How does a small helical protein hold on to a surface where acidic side chains lie among amides and aromatic rings? Covering that surface displaces water, and every polar group that gets buried needs a new partner. That was the problem posed by our target, a DUF3846 domain-containing protein from Bacillus.

Here is the target: MKIKKINWISQEASEAEVIVTDGELEIMCFAQPLNYLKENELLEPIYCLDVSDLVKAELSEYRIEKLDDNFSYSFLGQLIDKRDEKVKVGGLLLELGYNIPGDINEGDFISFNCQRLDIY

And here is the starting minibinder, 87 residues long: DLKKLIRKVFEEAPENYQILKAILEKDPDNEEAQILKKEAIALIFLAGDKSQQAKSGELPPEEARKELKEILKEVEEVRKKVEKLEQ

Every structure here, and every gain, loss or tie, was computed rather than measured. Each round put mutations into the best binder so far, which I'll call the parent. Residues belong to the binder unless I assign them to the target.

Round one brought Arg7Ile and Tyr17Arg, and predicted binding moved sharply downward. In the parent's first helix, Arg7 had lain against target Tyr47 and Tyr120 and formed a salt bridge with target Glu95, while Tyr17 had hydrogen-bonded to target Ser10. Isoleucine cannot make that salt bridge, but the variant could not be placed reliably, so the cause stayed open.

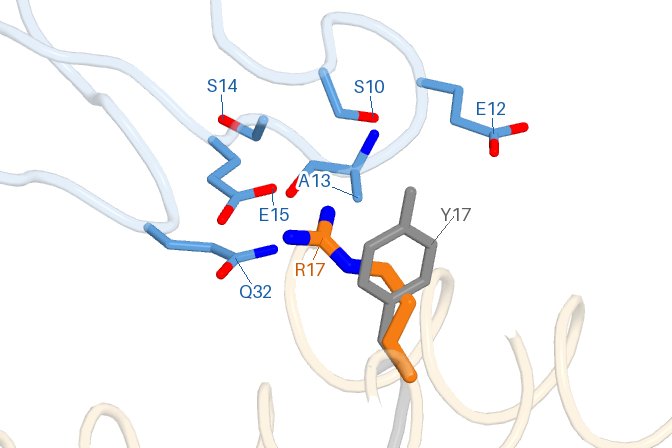
Tyr17Arg is overlaid on the parent's pose, with the old side chain gray, the new one orange and target residues, including Ser10, Ala13 and Glu15, blue. Dashes in these pictures mark polar contacts in a single prediction; the description keeps to bonds found in a majority of the models.

For round two's variant, Phe10Val with Phe45Leu, the computed affinity held roughly steady. Val10 still touched target Tyr120 but no longer target Pro33. On the second helix, Phe45 had rested on target Ala13 and Ser14, whereas leucine only grazed the surface. New hydrogen bonds from Glu11 and Gln18 may have offset the losses. The parent stayed.

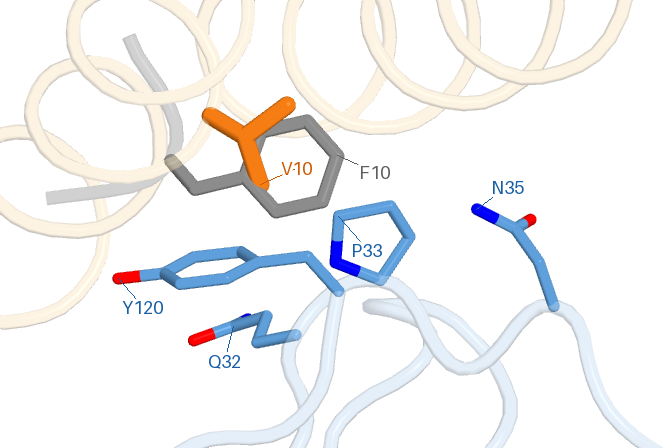
Phe10Val is shown beside target Pro33 and Tyr120.

Round three paired Phe10Val with Lys37Ile, and the modelled grip was far looser than before. No trustworthy arrangement emerged. Since Val10 had been tolerated in other company, suspicion fell on removing Lys37's salt bridge to target Glu12, although that bridge had also vanished in round two without an overall penalty.

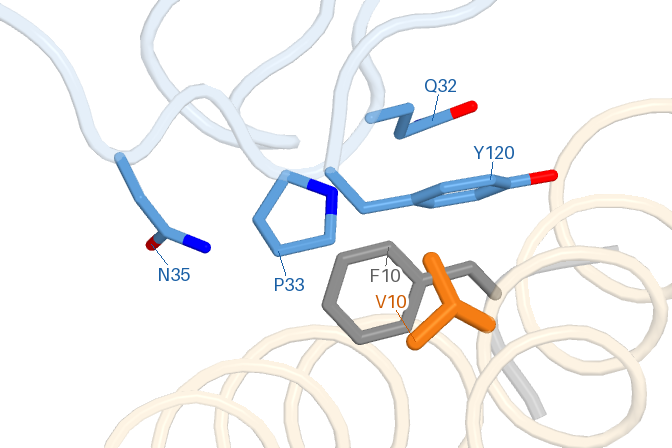
Phe10Val is shown among target Gln32, Pro33, Asn35 and Tyr120.

In round four, Arg7Tyr and Phe10Met left the design a stronger predicted binder, and it became the parent. Tyr7 kept arginine's contacts with target Tyr47 and Tyr120, and traded the salt bridge to target Glu95 for packing and a hydrogen bond. A ring tipped with a hydroxyl plausibly suited this aromatic and acidic patch. Met10 covered target Pro33 and Tyr120 as phenylalanine had, and the credit could not be divided.

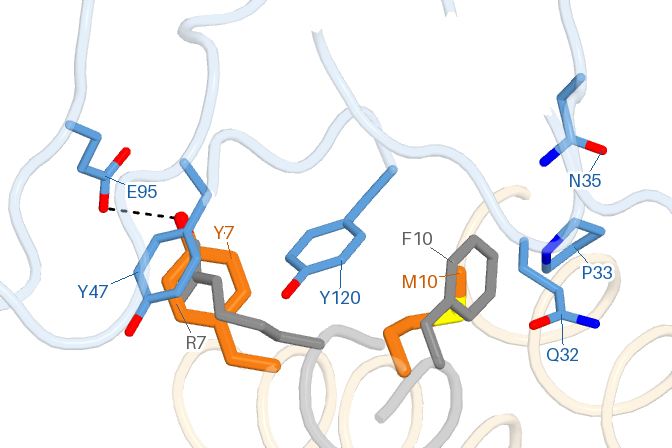
Arg7Tyr and Phe10Met appear with target Pro33, Tyr47, Glu95 and Tyr120.

Round five's Pro14His and Ala33Gly were expected to strengthen the complex, and both were carried forward. Pro14, in the first helix, had simply leaned on target Gln32. His14 also reached target Phe30, and hydrogen-bonded to target Arg116 and the backbone of target Gln32. Position 33 made no lasting contact either way, so histidine's flat, polar ring was the likelier contributor.

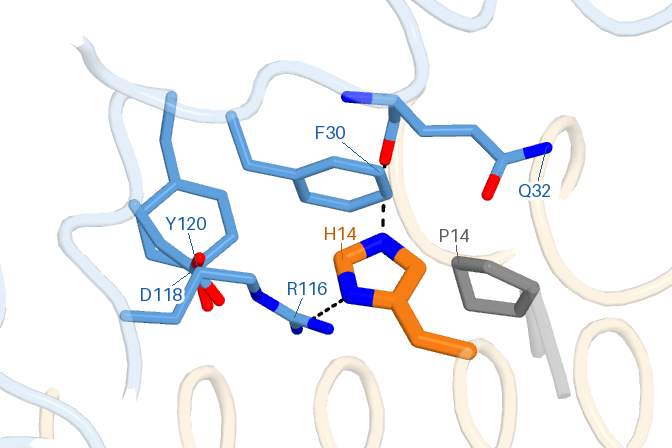
Pro14His appears with target Phe30, Gln32 and Arg116.

With Tyr7Arg and Glu39Ile in round six, the binder's predicted hold loosened. The restored arginine touched target Tyr47 but lacked tyrosine's contacts with target Glu95 and Tyr120. Position 39 engaged the target neither before nor after, which pointed toward the loss of tyrosine.

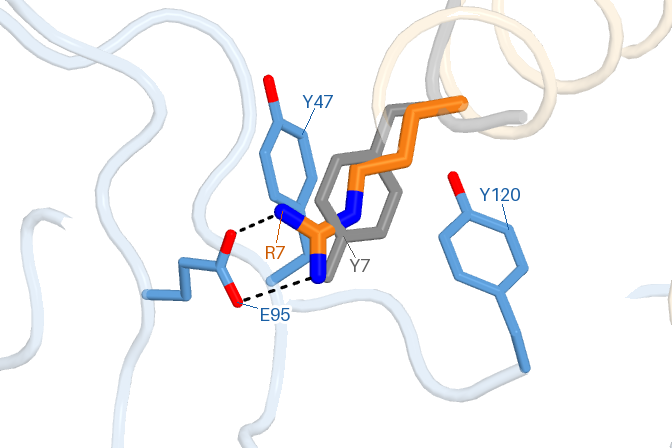
Tyr7Arg is drawn with target Tyr47, Glu95 and Tyr120.

After Ile44Ala and Lys55Gln in round seven, modelled binding fell steeply relative to the parent. On the second helix, Ile44 had sat against target Gln32, while Lys55 had only brushed target Tyr120. Alanine may have been too short to supply that packing, but there was no dependable structure to check.

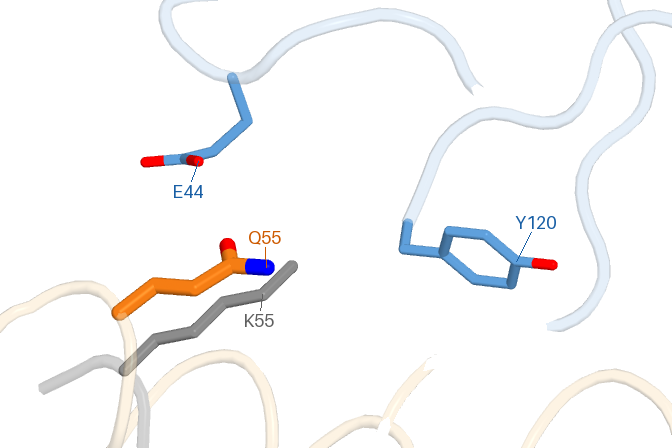
Lys55Gln is drawn with target Glu44 and Tyr120.

For Asp27Asn with Ile44Leu, in round eight, predicted affinity declined greatly. Position 27 lay in a loop without steady target contact, and Leu44 still met target Gln32. His14, however, lost its packing and backbone hydrogen bond there, bonding to the glutamine's side chain instead. Perhaps leucine's different branching disturbed this shared site.

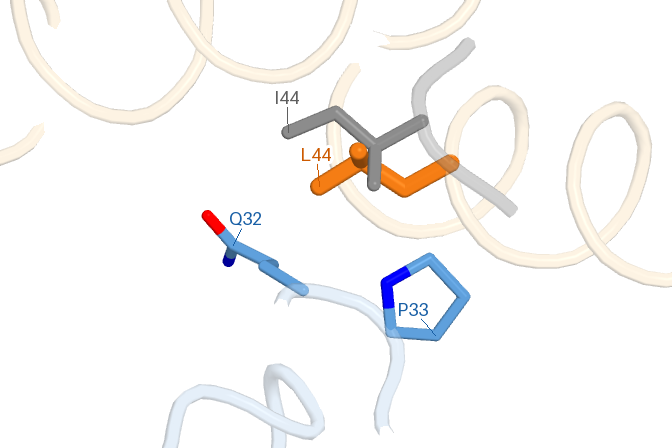
Ile44Leu is shown beside target Gln32 and Pro33.

Round nine tried His14Asn and Phe45Asp, and the computed grip was much looser. Asn14 preserved the hydrogen bond to the backbone of target Gln32, but lost histidine's packing and its bond to target Arg116. Asp45 scarcely reached target Pro33, where phenylalanine had spanned target Ala13, Ser14 and Pro33. Replacing either ring with a small polar group could have been costly.

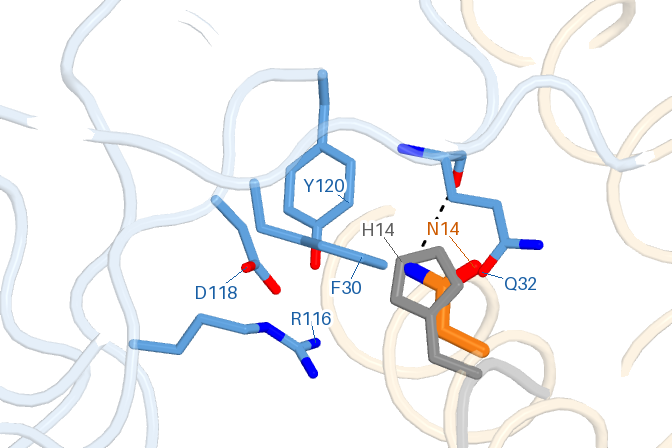
His14Asn appears with target Phe30, Gln32 and Arg116.

In round ten, Tyr7Phe and Lys55Met made a far weaker binder, by prediction. Phe7 kept tyrosine's packing partners but had no hydroxyl to offer target Glu95, while Met55 settled against target Tyr120. That suggested the hydroxyl mattered, though the methionine was not tested separately, and His14 also lost its bond to target Arg116.

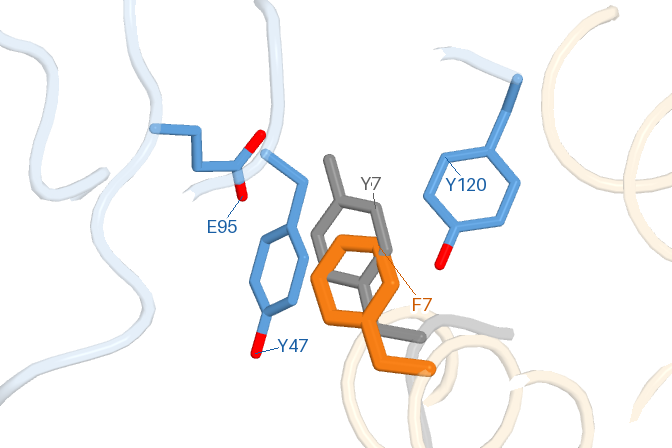
Tyr7Phe is shown among target Tyr47, Glu95 and Tyr120.

Round eleven's Tyr17Phe and Phe45Arg were expected to weaken the complex. Phe17 stayed on target Ala13 and Gln32 but lost tyrosine's packing and hydrogen bond with target Glu15. Arg45 exchanged a ring's broad contact for a hydrogen bond to the backbone of target Glu12, apparently too little to cover the losses.

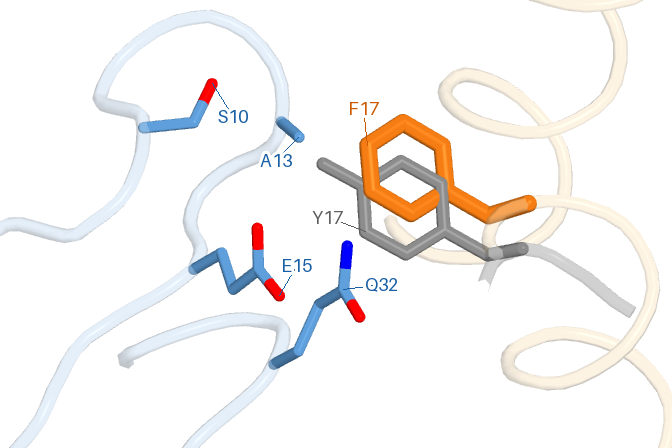
Tyr17Phe is drawn with target Ala13, Glu15 and Gln32.

With Lys4Leu and Lys55Ala in round twelve, the modelled hold loosened drastically, and no reliable placement was found. Lys4, in the first helix, had formed a salt bridge with target Glu85, while Lys55 had hardly touched the target. Removing positive charges near an acidic surface may have hurt, but the contacts could not settle it.

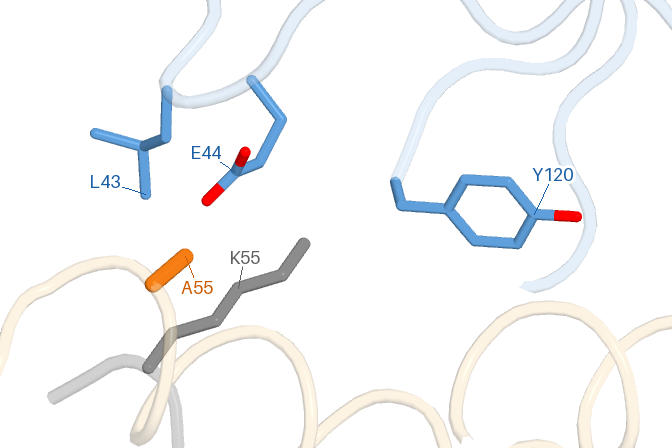
Lys55Ala appears with target Leu43, Glu44 and Tyr120.

Round thirteen introduced Lys3Glu and Tyr7Lys, and according to the model, binding dropped far below the parent's. Lys3 had formed a salt bridge with target Glu95, which a glutamate would tend to repel, and lysine at position 7 lacked both ring and hydroxyl. That reasoning rested on the parent, because the variant's position was uncertain.

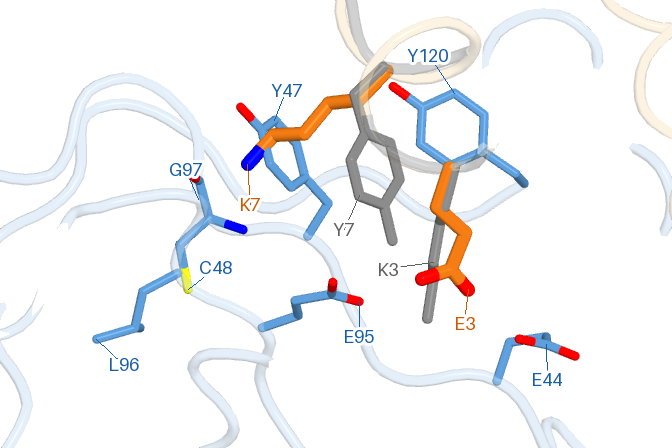
Tyr7Lys and Lys3Glu are overlaid on the parent's pose near target Glu44, Tyr47, Glu95 and Tyr120.

For round fourteen's Tyr17Arg and Phe45Leu, computed affinity declined severely. You might expect arginine to pair with target Glu15, but it only skimmed that residue, and Gln18 lost its hydrogen bond there too. Of phenylalanine's partners, Leu45 kept just target Pro33. Leucine had been tolerated in round two, on a different parent, so Arg17 was the stronger suspect.

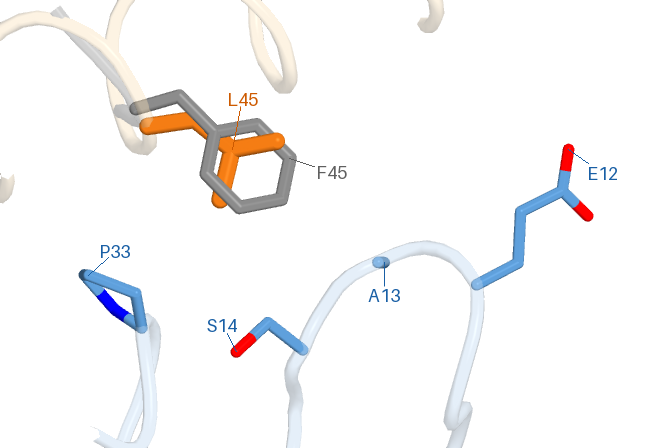
Phe45Leu is shown with target Ala13, Ser14 and Pro33.

Round fifteen combined Ile6Arg and Gly48Tyr, and the predicted grip was tighter than before, making this the parent. Gly48, on the second helix, had barely reached target Pro33. Tyrosine spread across target Pro33, Asn35 and Tyr120 and hydrogen-bonded to that asparagine. Filling this space was the likely benefit, although Arg6, which had no steady contact, might have helped through its charge.

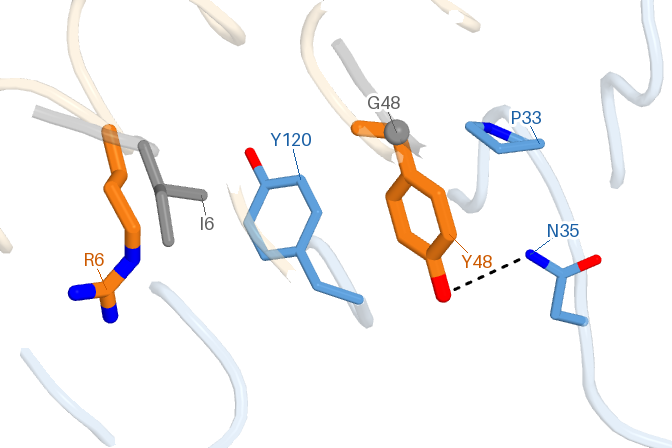
Gly48Tyr and Ile6Arg are drawn with target Pro33, Asn35 and Tyr120.

Round sixteen's Tyr7Arg and His14Pro were expected to weaken the complex greatly. Both restored starting residues. Arg7 formed a salt bridge with target Glu95 but lost contact with target Tyr120, and Pro14 kept only its packing on target Gln32. The salt bridge apparently could not replace what the rings had supplied.

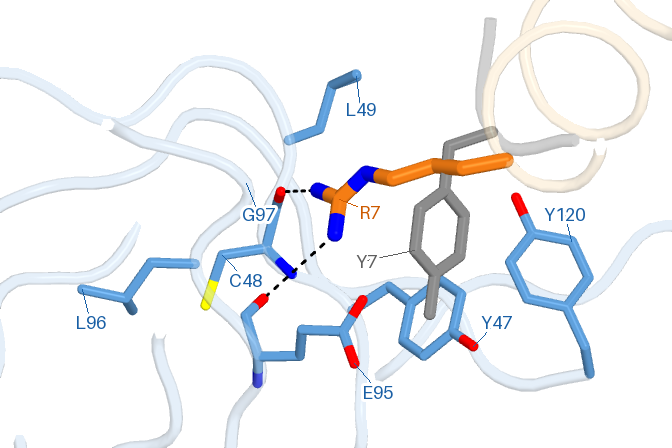
Tyr7Arg appears with target Tyr47, Cys48, Glu95 and Tyr120.

With Ile44Val and Tyr48Lys in round seventeen, the computed hold became far looser. Val44 still met target Gln32. Lys48 lay along target Pro33 and Tyr120 and bonded to the latter's backbone, but lost target Asn35. Either the missing ring or the shorter side chain at 44 could have been responsible.

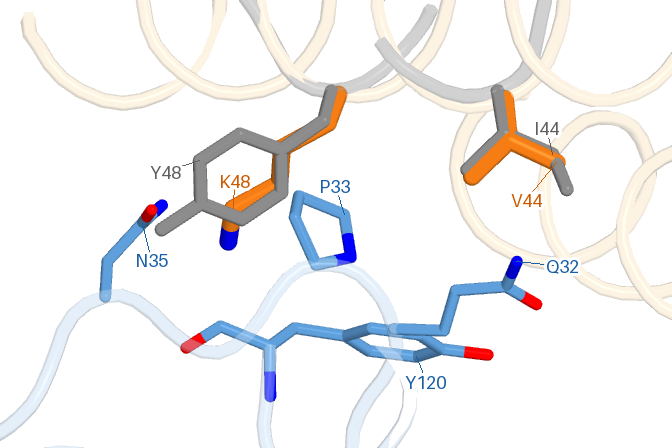
Tyr48Lys and Ile44Val are shown with target Gln32, Pro33, Asn35 and Tyr120.

So the best design came from round fifteen. It carried Ile6Arg, Arg7Tyr, Phe10Met, Pro14His, Ala33Gly and Gly48Tyr, and was predicted to bind far better than the start, with a confidently modelled interface.

Here is its sequence: DLKKLRYKVMEEAHENYQILKAILEKDPDNEEGQILKKEAIALIFLAYDKSQQAKSGELPPEEARKELKEILKEVEEVRKKVEKLEQ

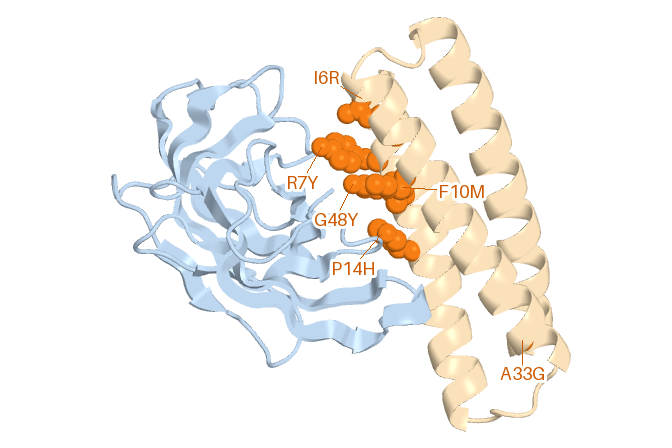
The whole final complex is shown with the target pale blue, the binder pale orange and the side chains that differ from the start as orange spheres.

What, then, did this target want? The predictions favored rings that could both pack and hydrogen-bond: Tyr7 against target Tyr47, Glu95 and Tyr120; His14 against target Phe30 and Gln32; Tyr17 against target Ala13 and Glu15; and Tyr48 against target Pro33, Asn35 and Tyr120. Around them, the favored design had nonpolar packing from Met10, Ile41, Ile44 and Phe45, with Lys3 paired to target Asp84 and Glu95, and Lys21 to target Glu15.

Because mutations came in pairs, the warnings were inferences. Still, the predictions argued against swapping those rings for charged side chains, removing the hydroxyls at 7 and 17, reshaping Ile44, putting a charge at 45, or stripping lysines from beside this acidic surface.